User: The target is a cupin type-2 domain-containing protein from Alphaproteobacteria, and the site mixes exposed hydrophobic side chains with charges of both signs. How does a helical minibinder cover the greasy parts while satisfying the charged ones?
Target sequence: MLACQPGAAASYWQPMPANGHVEVIFAPDLVAMPQPLGFGTQTLPPGGHVREQAHAHGETVIYVLRGRGRAVIEGVEHPMRPGTAFYLGHHRRHIFVNEGDENLVFTWLTVPNGLDASFRDVGRRRQPGERAPGPFARPADLSAGERETTFSLPEATQPQR
Starting binder: MSRRSRRFVRNLAKNVAGYDPDYLKKKAKFAEKRGFDFKGASTPEEKAEEYLRFLASPSGSSEQKLDAFFRFLASLAQ

The two are predicted to dock like this:
Amino acid sequence: MLACQPGAAASYWQPMPANGHVEVIFAPDLVAMPQPLGFGTQTLPPGGHVREQAHAHGETVIYVLRGRGRAVIEGVEHPMRPGTAFYLGHHRRHIFVNEGDENLVFTWLTVPNGLDASFRDVGRRRQPGERAPGPFARPADLSAGERETTFSLPEATQPQR
Amino acid sequence: MSRRSRRFVRNLAKNVAGYDPDYLKKKAKFAEKRGFDFKGASTPEEKAEEYLRFLASPSGSSEQKLDAFFRFLASLAQ
Repeated sequence: MLACQPGAAASYWQPMPANGHVEVIFAPDLVAMPQPLGFGTQTLPPGGHVREQAHAHGETVIYVLRGRGRAVIEGVEHPMRPGTAFYLGHHRRHIFVNEGDENLVFTWLTVPNGLDASFRDVGRRRQPGERAPGPFARPADLSAGERETTFSLPEATQPQR
Repeated sequence: MSRRSRRFVRNLAKNVAGYDPDYLKKKAKFAEKRGFDFKGASTPEEKAEEYLRFLASPSGSSEQKLDAFFRFLASLAQ
């Protein structure tokens, strides 16, 4: 058994347009699991939104903890508010949008795990008390020419450390 | 036009200053030519809804959807 208290989980800043951060609470590299799963939270600041992904090889459950927003799942709009839950089967296209003035916070559970690795791969490790970085892009979203020229951007878009 | 669209627009407009203005302008210019169109939307709220509709659509690459974000964001900087 593994317990995780508030604030103890590894946390990662997320790229635009989501911004904000995630916490990875349980994953196969953190606790021995007979059936691998990923569990954590995501915090979308005001204006933050998760863009649609077209590939899901697992099942995902979303449960809203705080805030208000809108989901578009398979083209259908659903409100997001505390207590809202979604089940997203294989290959479900979705976006989540924070349309409020407060953080939108929800859990994600994936079976098998997958989002835990994705959030780490595109994110930047977040330390307690750290200020949010300026917006940054996923490398995969940049064209080859943009990668060659855009890495001269000012401090707001690319931490050098 | 909904109150939620107005809030979304207001909050993104506050975040415009976090982007390099030259980069934002460059990305917005390229995005105008690559698949996303405001379709006659004139108010910021209408543009937000067209952007979100494009974002939710099954068409468009990941790169095109990021370009759409920058075009929309640039429209708020004016």

Reply: Comparing edits with the reference, the best design so far, offers clues. All structures and binding effects here are computed and would need testing by experiment.

User: Take glutamine in place of Leu12 and valine in place of Asn15, in the binder's first helix. The originals graze target Gly47 and Pro46, respectively. What is the predicted consequence for engagement?

Reply: Probably weaker engagement, so the starting design remains the reference. No reliable pose emerges. Glutamine may disturb a hydrophobic spot, and valine suits helices poorly, but the effects cannot be separated.

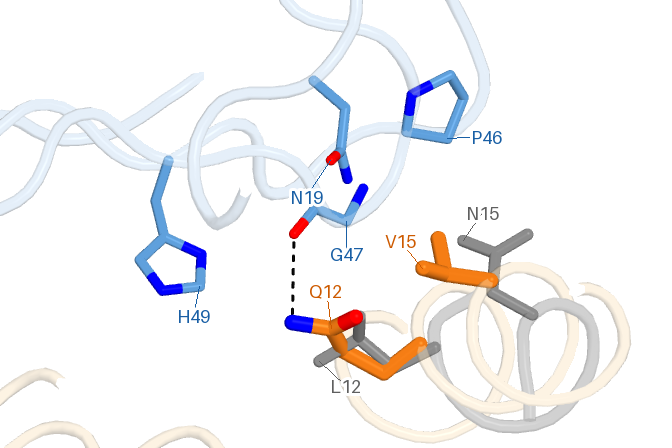
Glutamine in place of Leu12 and valine in place of Asn15 near target Pro46 and Gly47, with old side chains gray, new ones orange and target residues blue. Each close-up shows one of several predicted models, with close polar atoms joined by dashes; the text counts only contacts that most of the models share.

User: Next come phenylalanine in place of Tyr51, which hydrogen-bonds to target His49, and glutamate in place of Leu66, which rests against target Asp141. True or false: these would favor binding.

Reply: True, as predicted, and this becomes the reference. The pose shifts. Phe51 only brushes His49, while Glu66 forms a salt bridge with target Arg51 despite the like charge of Asp141 nearby. That pairing may outweigh the lost hydrogen bond, though neither edit is tested alone.

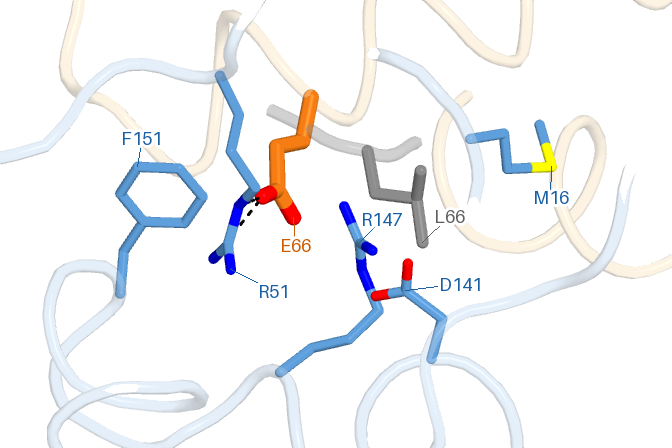
Glutamate in place of Leu66, with target Arg51 and Asp141.

User: What is the net effect of proline in place of Arg7, which leans on target Asp101, and leucine in place of Phe51, with its light touch on target His49?

Reply: A predicted net loss in binding. Pro7 meets target Gly100, and Leu51 has no lasting target contact. Proline lacks a backbone hydrogen-bond donor and may distort the first helix; losing the ring could also matter.

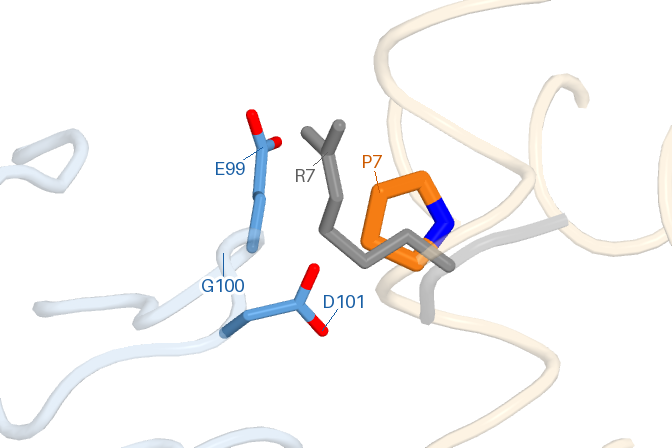
Proline in place of Arg7, with target Glu99, Gly100 and Asp101.

User: Predict the consequence of phenylalanine in place of Tyr23, a second-helix residue lying against target Ala137 and Leu142.

Reply: Probably stronger engagement, and the edit is carried forward. Phe23 keeps both contacts and adds target Met16 and Asp141. Binder Lys27 and Glu66 gain salt bridges to target Asp141 and Arg138, respectively. Without a hydroxyl to strip of water, the ring likely settles more easily among nonpolar neighbors.

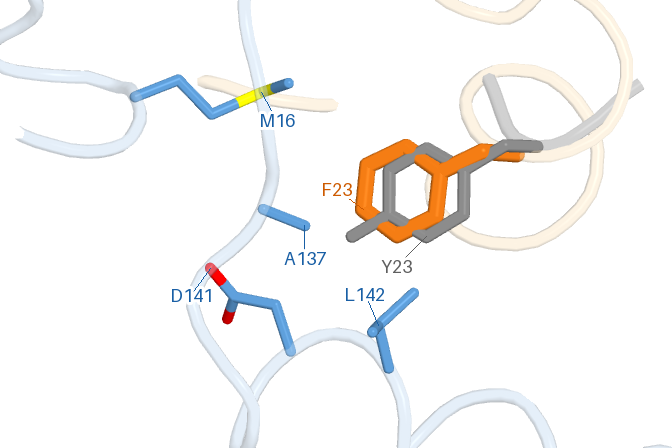
Phenylalanine in place of Tyr23, with target Met16, Ala137, Asp141 and Leu142.

User: Consider glutamine in place of Arg4, which pairs with target Glu99 near target Arg70, and histidine in place of Ser61, which skims target Glu52 and Arg93. True or false: binding would benefit.

Reply: False; binding is predicted to suffer. Gln4 still touches Glu99 but cannot form the salt bridge, and His61 stays as peripheral as the serine. The charge pair may be worth more than relief from Arg70's repulsion.

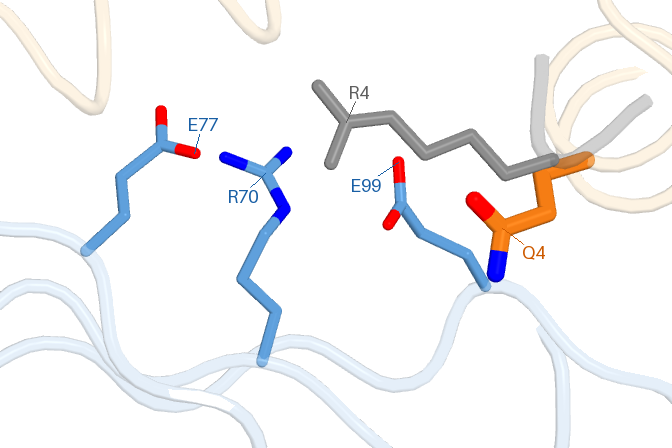
Glutamine in place of Arg4, with target Arg70, Glu77 and Glu99.

User: What is the net effect of arginine in place of Tyr19, which contacts target Met16 and Pro135, and histidine in place of Ser62, which hydrogen-bonds to target Glu52?

Reply: A large predicted loss, with no dependable placement of the binder. Arginine puts a charge where a ring covered nonpolar surface, and histidine may crowd Glu52. Either could be responsible.

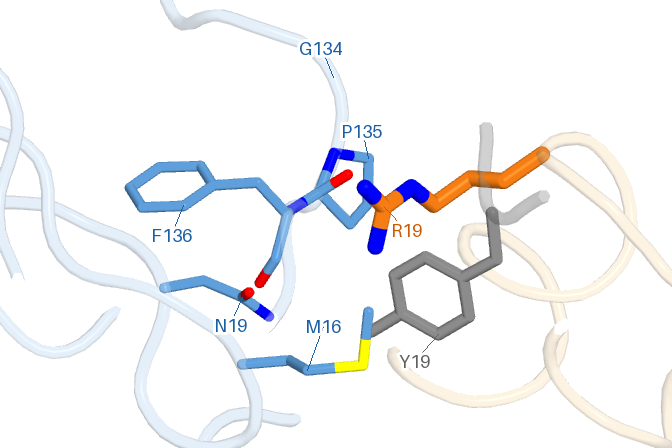
Arginine in place of Tyr19, overlaid on the earlier pose near target Met16 and Pro135.

User: What should I expect from methionine in place of Gly18, a loop residue just within reach of target Pro135?

Reply: Probably much weaker engagement. Met18 presses against Pro135, but binder Phe23 and Phe70 lose touch with target Asp141. The loop may need glycine's small size or its access to unusual backbone angles.

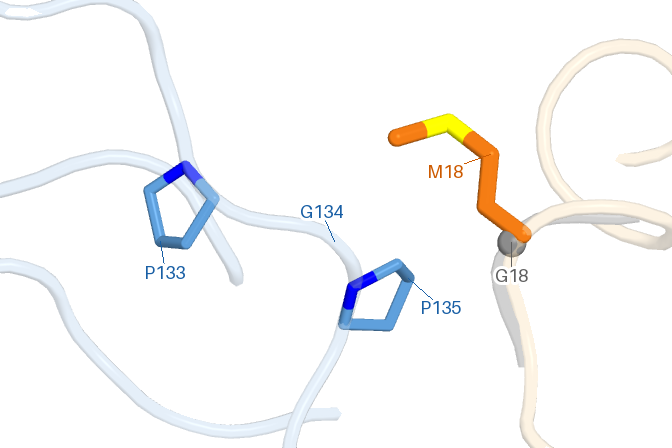
Methionine in place of Gly18, with target Pro133, Gly134 and Pro135.

User: Take histidine in place of Asn11, asparagine in place of Tyr19 and threonine in place of Phe70. Asn11 touches target Pro46 and hydrogen-bonds to target Asp101 and the Gly100 backbone. Both rings contact target Met16, with Tyr19 also reaching Pro135 and Phe70 reaching Asp141. True or false: these would favor binding.

Reply: False; they are predicted to disfavor it strongly, and the pose is uncertain. Removing two rings and a well-placed amide plausibly weakens several anchors at once, so no single edit can be blamed.

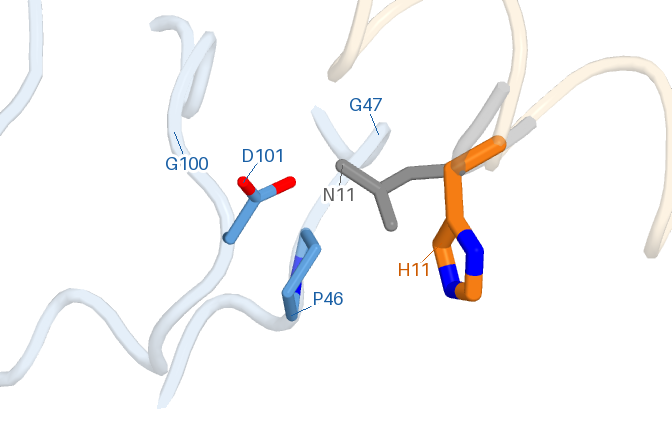
Histidine in place of Asn11, superimposed on the earlier pose near target Pro46, Gly100 and Asp101.

User: What is the net effect of phenylalanine in place of Leu55, which sits in the third helix against target His49 and Ile95?

Reply: A large computed loss, without a trustworthy pose. Both side chains are hydrophobic, so shape is the likely problem: a broad, rigid ring may not fit where leucine does.

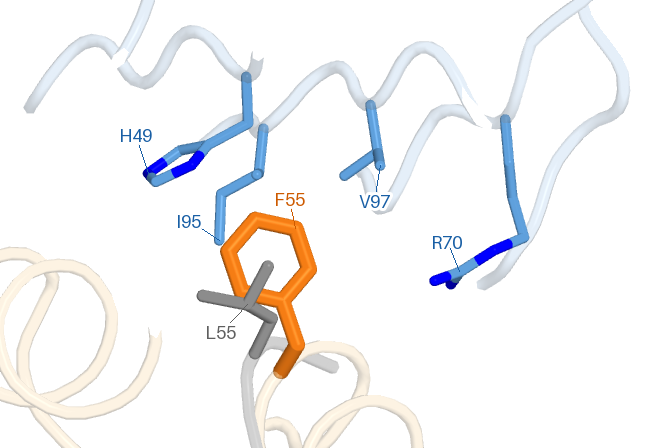
Phenylalanine in place of Leu55, with target His49, Ile95 and Val97.

User: Predict the consequence of alanine in place of Gly60, whose backbone hydrogen-bonds to target Arg93, and tyrosine in place of Phe69, which lies against target Pro17 and His49.

Reply: Probably stronger engagement, and both edits enter the reference. Ala60 keeps the backbone bond, and Tyr69 adds target Met16 to the ring's contacts. Wider coverage or a steadier loop could explain the gain.

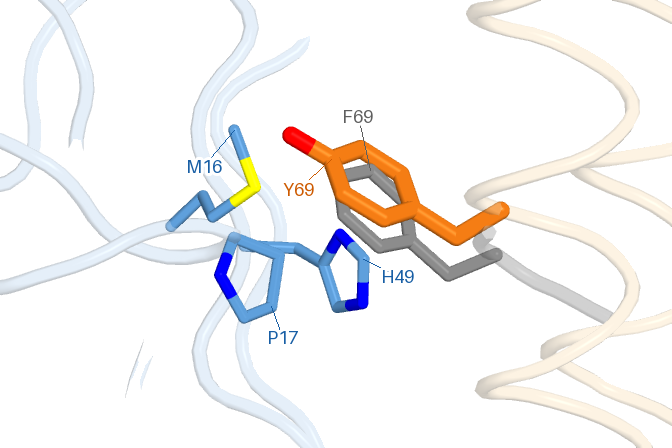
Tyrosine in place of Phe69, with target Met16, Pro17 and His49.

User: Now take leucine in place of Gly18, at the edge of target Pro135, and alanine in place of Ser62, the hydrogen-bond partner of target Glu52. True or false: binding would improve.

Reply: False; the prediction is weaker binding. Leu18 meets Pro135, and Ala62 touches Glu52 without the hydrogen bond. Binder Phe23 loses target Asp141 and Leu142, and binder Lys27 loses its salt bridge. The resemblance to the methionine design casts suspicion on position 18.

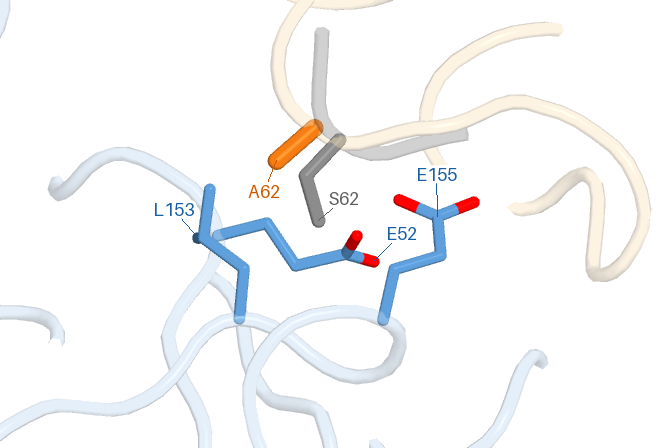
Alanine in place of Ser62, with target Glu52, Leu153 and Glu155.

User: What is the net effect of those same two edits plus glutamine in place of Lys27, which in the reference pairs with target Asp141?

Reply: A predicted net loss again. Gln27 finds no stable partner, the other two edits make the same contacts, and binder Phe23 again leaves Asp141 and Leu142. Glutamine apparently cannot offset what the pair costs.

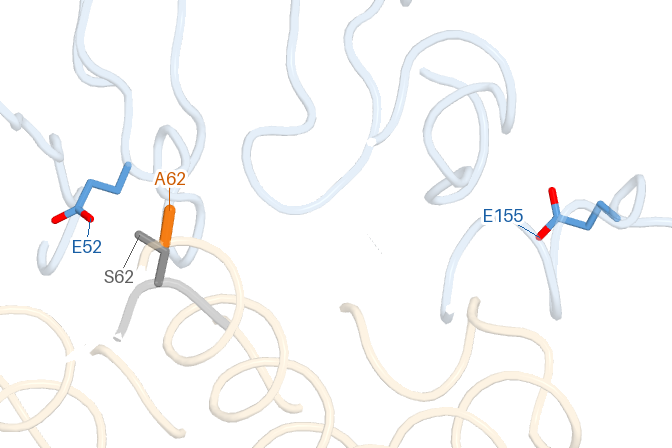
Alanine in place of Ser62, with target Glu52 and Glu155.

User: Predict the consequence of valine in place of Pro58, which grazes target Gly75 and Arg93, and glutamate in place of Ala60, whose backbone bonds to Arg93.

Reply: Probably much weaker engagement, and no convincing pose results. Proline may hold this loop in shape, and glutamate could be repelled by target Glu77, though both explanations are tentative.

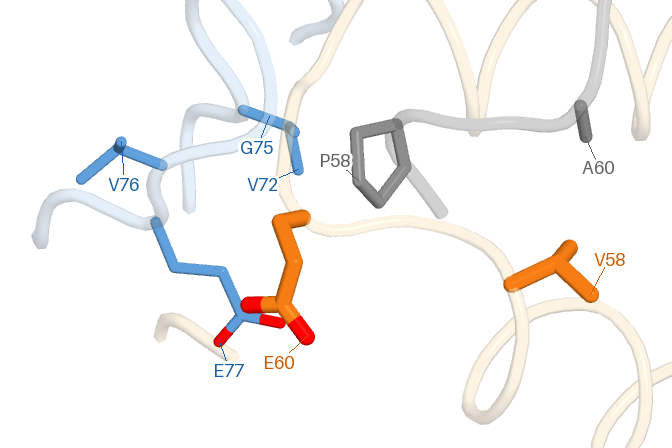
Valine in place of Pro58 and glutamate in place of Ala60, overlaid on the earlier pose near target Gly75 and Glu77.

User: Consider phenylalanine in place of Leu24, glutamine in place of Lys27 and alanine in place of Ser62. Leu24 has no regular target contact, while the others bond to target Asp141 and Glu52, respectively. True or false: these would favor binding.

Reply: True, by prediction, making this the reference. Phe24 reaches target Met16, Gln27 skims target Ala137, and Ala62 hydrogen-bonds to Glu52 through its backbone. Binder Tyr19 leaves Met16 and gains a hydrogen bond to the target's Pro135 backbone. Gln27 and Ala62 also appear in a losing design, so the difference lies in adding Phe24, keeping Gly18, or both.

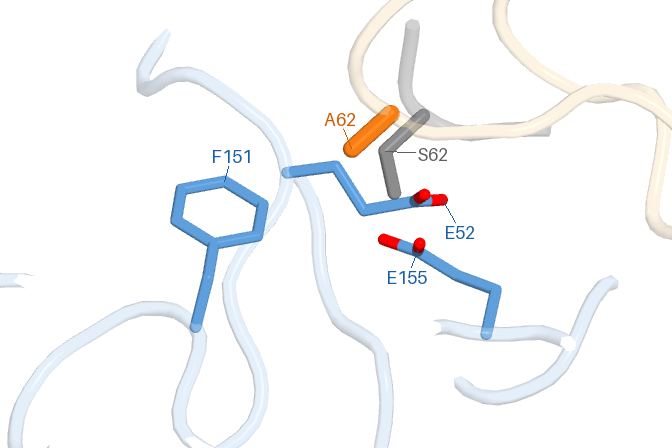
Alanine in place of Ser62, with target Glu52, Phe151 and Glu155.

User: What is the net effect of lysine in place of Val16 and leucine in place of Gly18, neither of which consistently touches the target in this reference?

Reply: A large predicted loss. The pose shifts, Leu18 meets target Met16, and Lys16 finds no partner. Binder Arg7 and Arg10 lose target Asp101. Every design that enlarges Gly18 fares worse, suggesting a structural role for glycine, though lysine may contribute here.

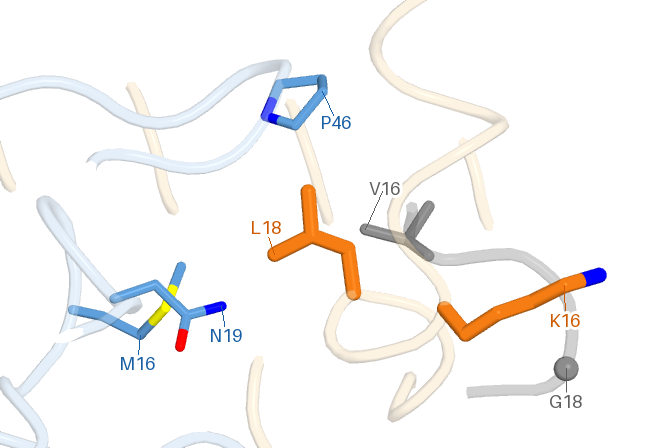
Lysine in place of Val16 and leucine in place of Gly18 near target Met16 and Pro46, with the old binder laid onto the new pose.

User: Predict the consequence of lysine in place of Ser42 and aspartate in place of Glu63, both without persistent target contacts.

Reply: Probably no real change in engagement, so the reference stands. Lys42 makes no steady contact. Asp63 forms a salt bridge with target Arg51, but binder Arg10 loses its own with target Asp101, and such changes may cancel.

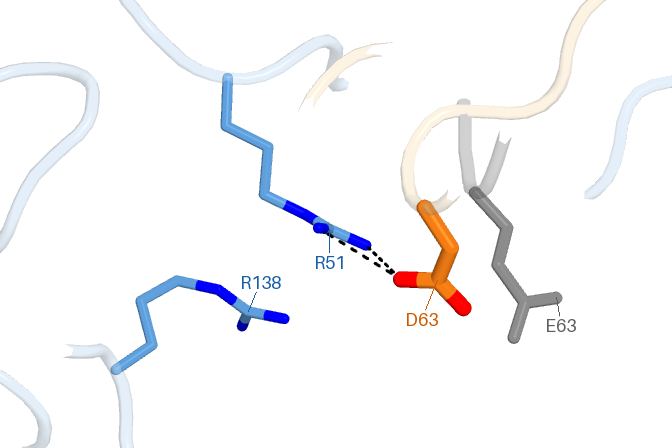
Aspartate in place of Glu63, with target Arg51 and Arg138.

User: Which design is best overall?

Reply: The one combining Phe23, Phe24, Gln27, Phe51, Ala60, Ala62, Glu66 and Tyr69. It is predicted to bind far better than the starting design, with a confidently modelled interface.
Final binder: MSRRSRRFVRNLAKNVAGYDPDFFKKQAKFAEKRGFDFKGASTPEEKAEEFLRFLASPSASAEQKEDAYFRFLASLAQ

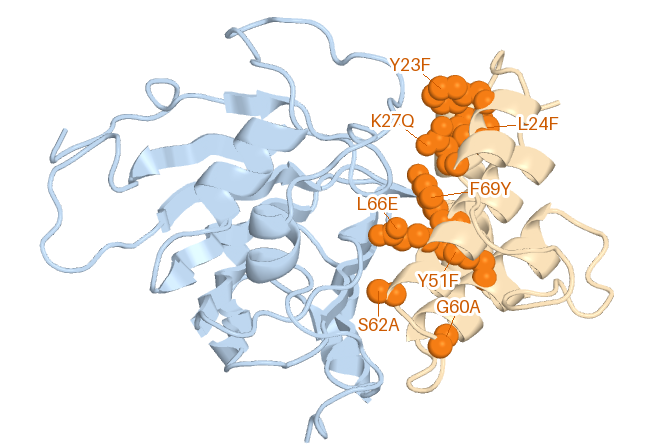
The whole final complex, with the target pale blue, the binder pale orange and side chains that differ from the start as orange spheres.

User: What does this target want from a binder?

Reply: The predictions favor aromatic cover for target Met16, supplied by binder Phe23, Phe24, Tyr69 and Phe70, with Tyr19 against target Pro135. Along the target's strands, they favor binder Phe8 against Val97, Phe51 against His49, and leucine at binder position 55 against His49 and Ile95.

Around these, the modelled interface matches charges: binder Arg4 with target Glu99, Arg10 with Asp101, Lys65 with Glu52, and Glu66 with Arg51. Binder Asn11 hydrogen-bonds to target Gly100 and Asp101, while the backbone of binder Pro58, Ala60 and Ala62 engages target Arg93 and Glu52.

The clearest predicted liabilities are enlarging binder Gly18 and putting phenylalanine at position 55. With less certainty, because the edits come in groups, the predictions also disfavor proline in the first helix, removing the charge of binder Arg4, replacing binder Tyr19 or Phe70 with nonaromatic polar residues, and remodelling the loop around binder Pro58.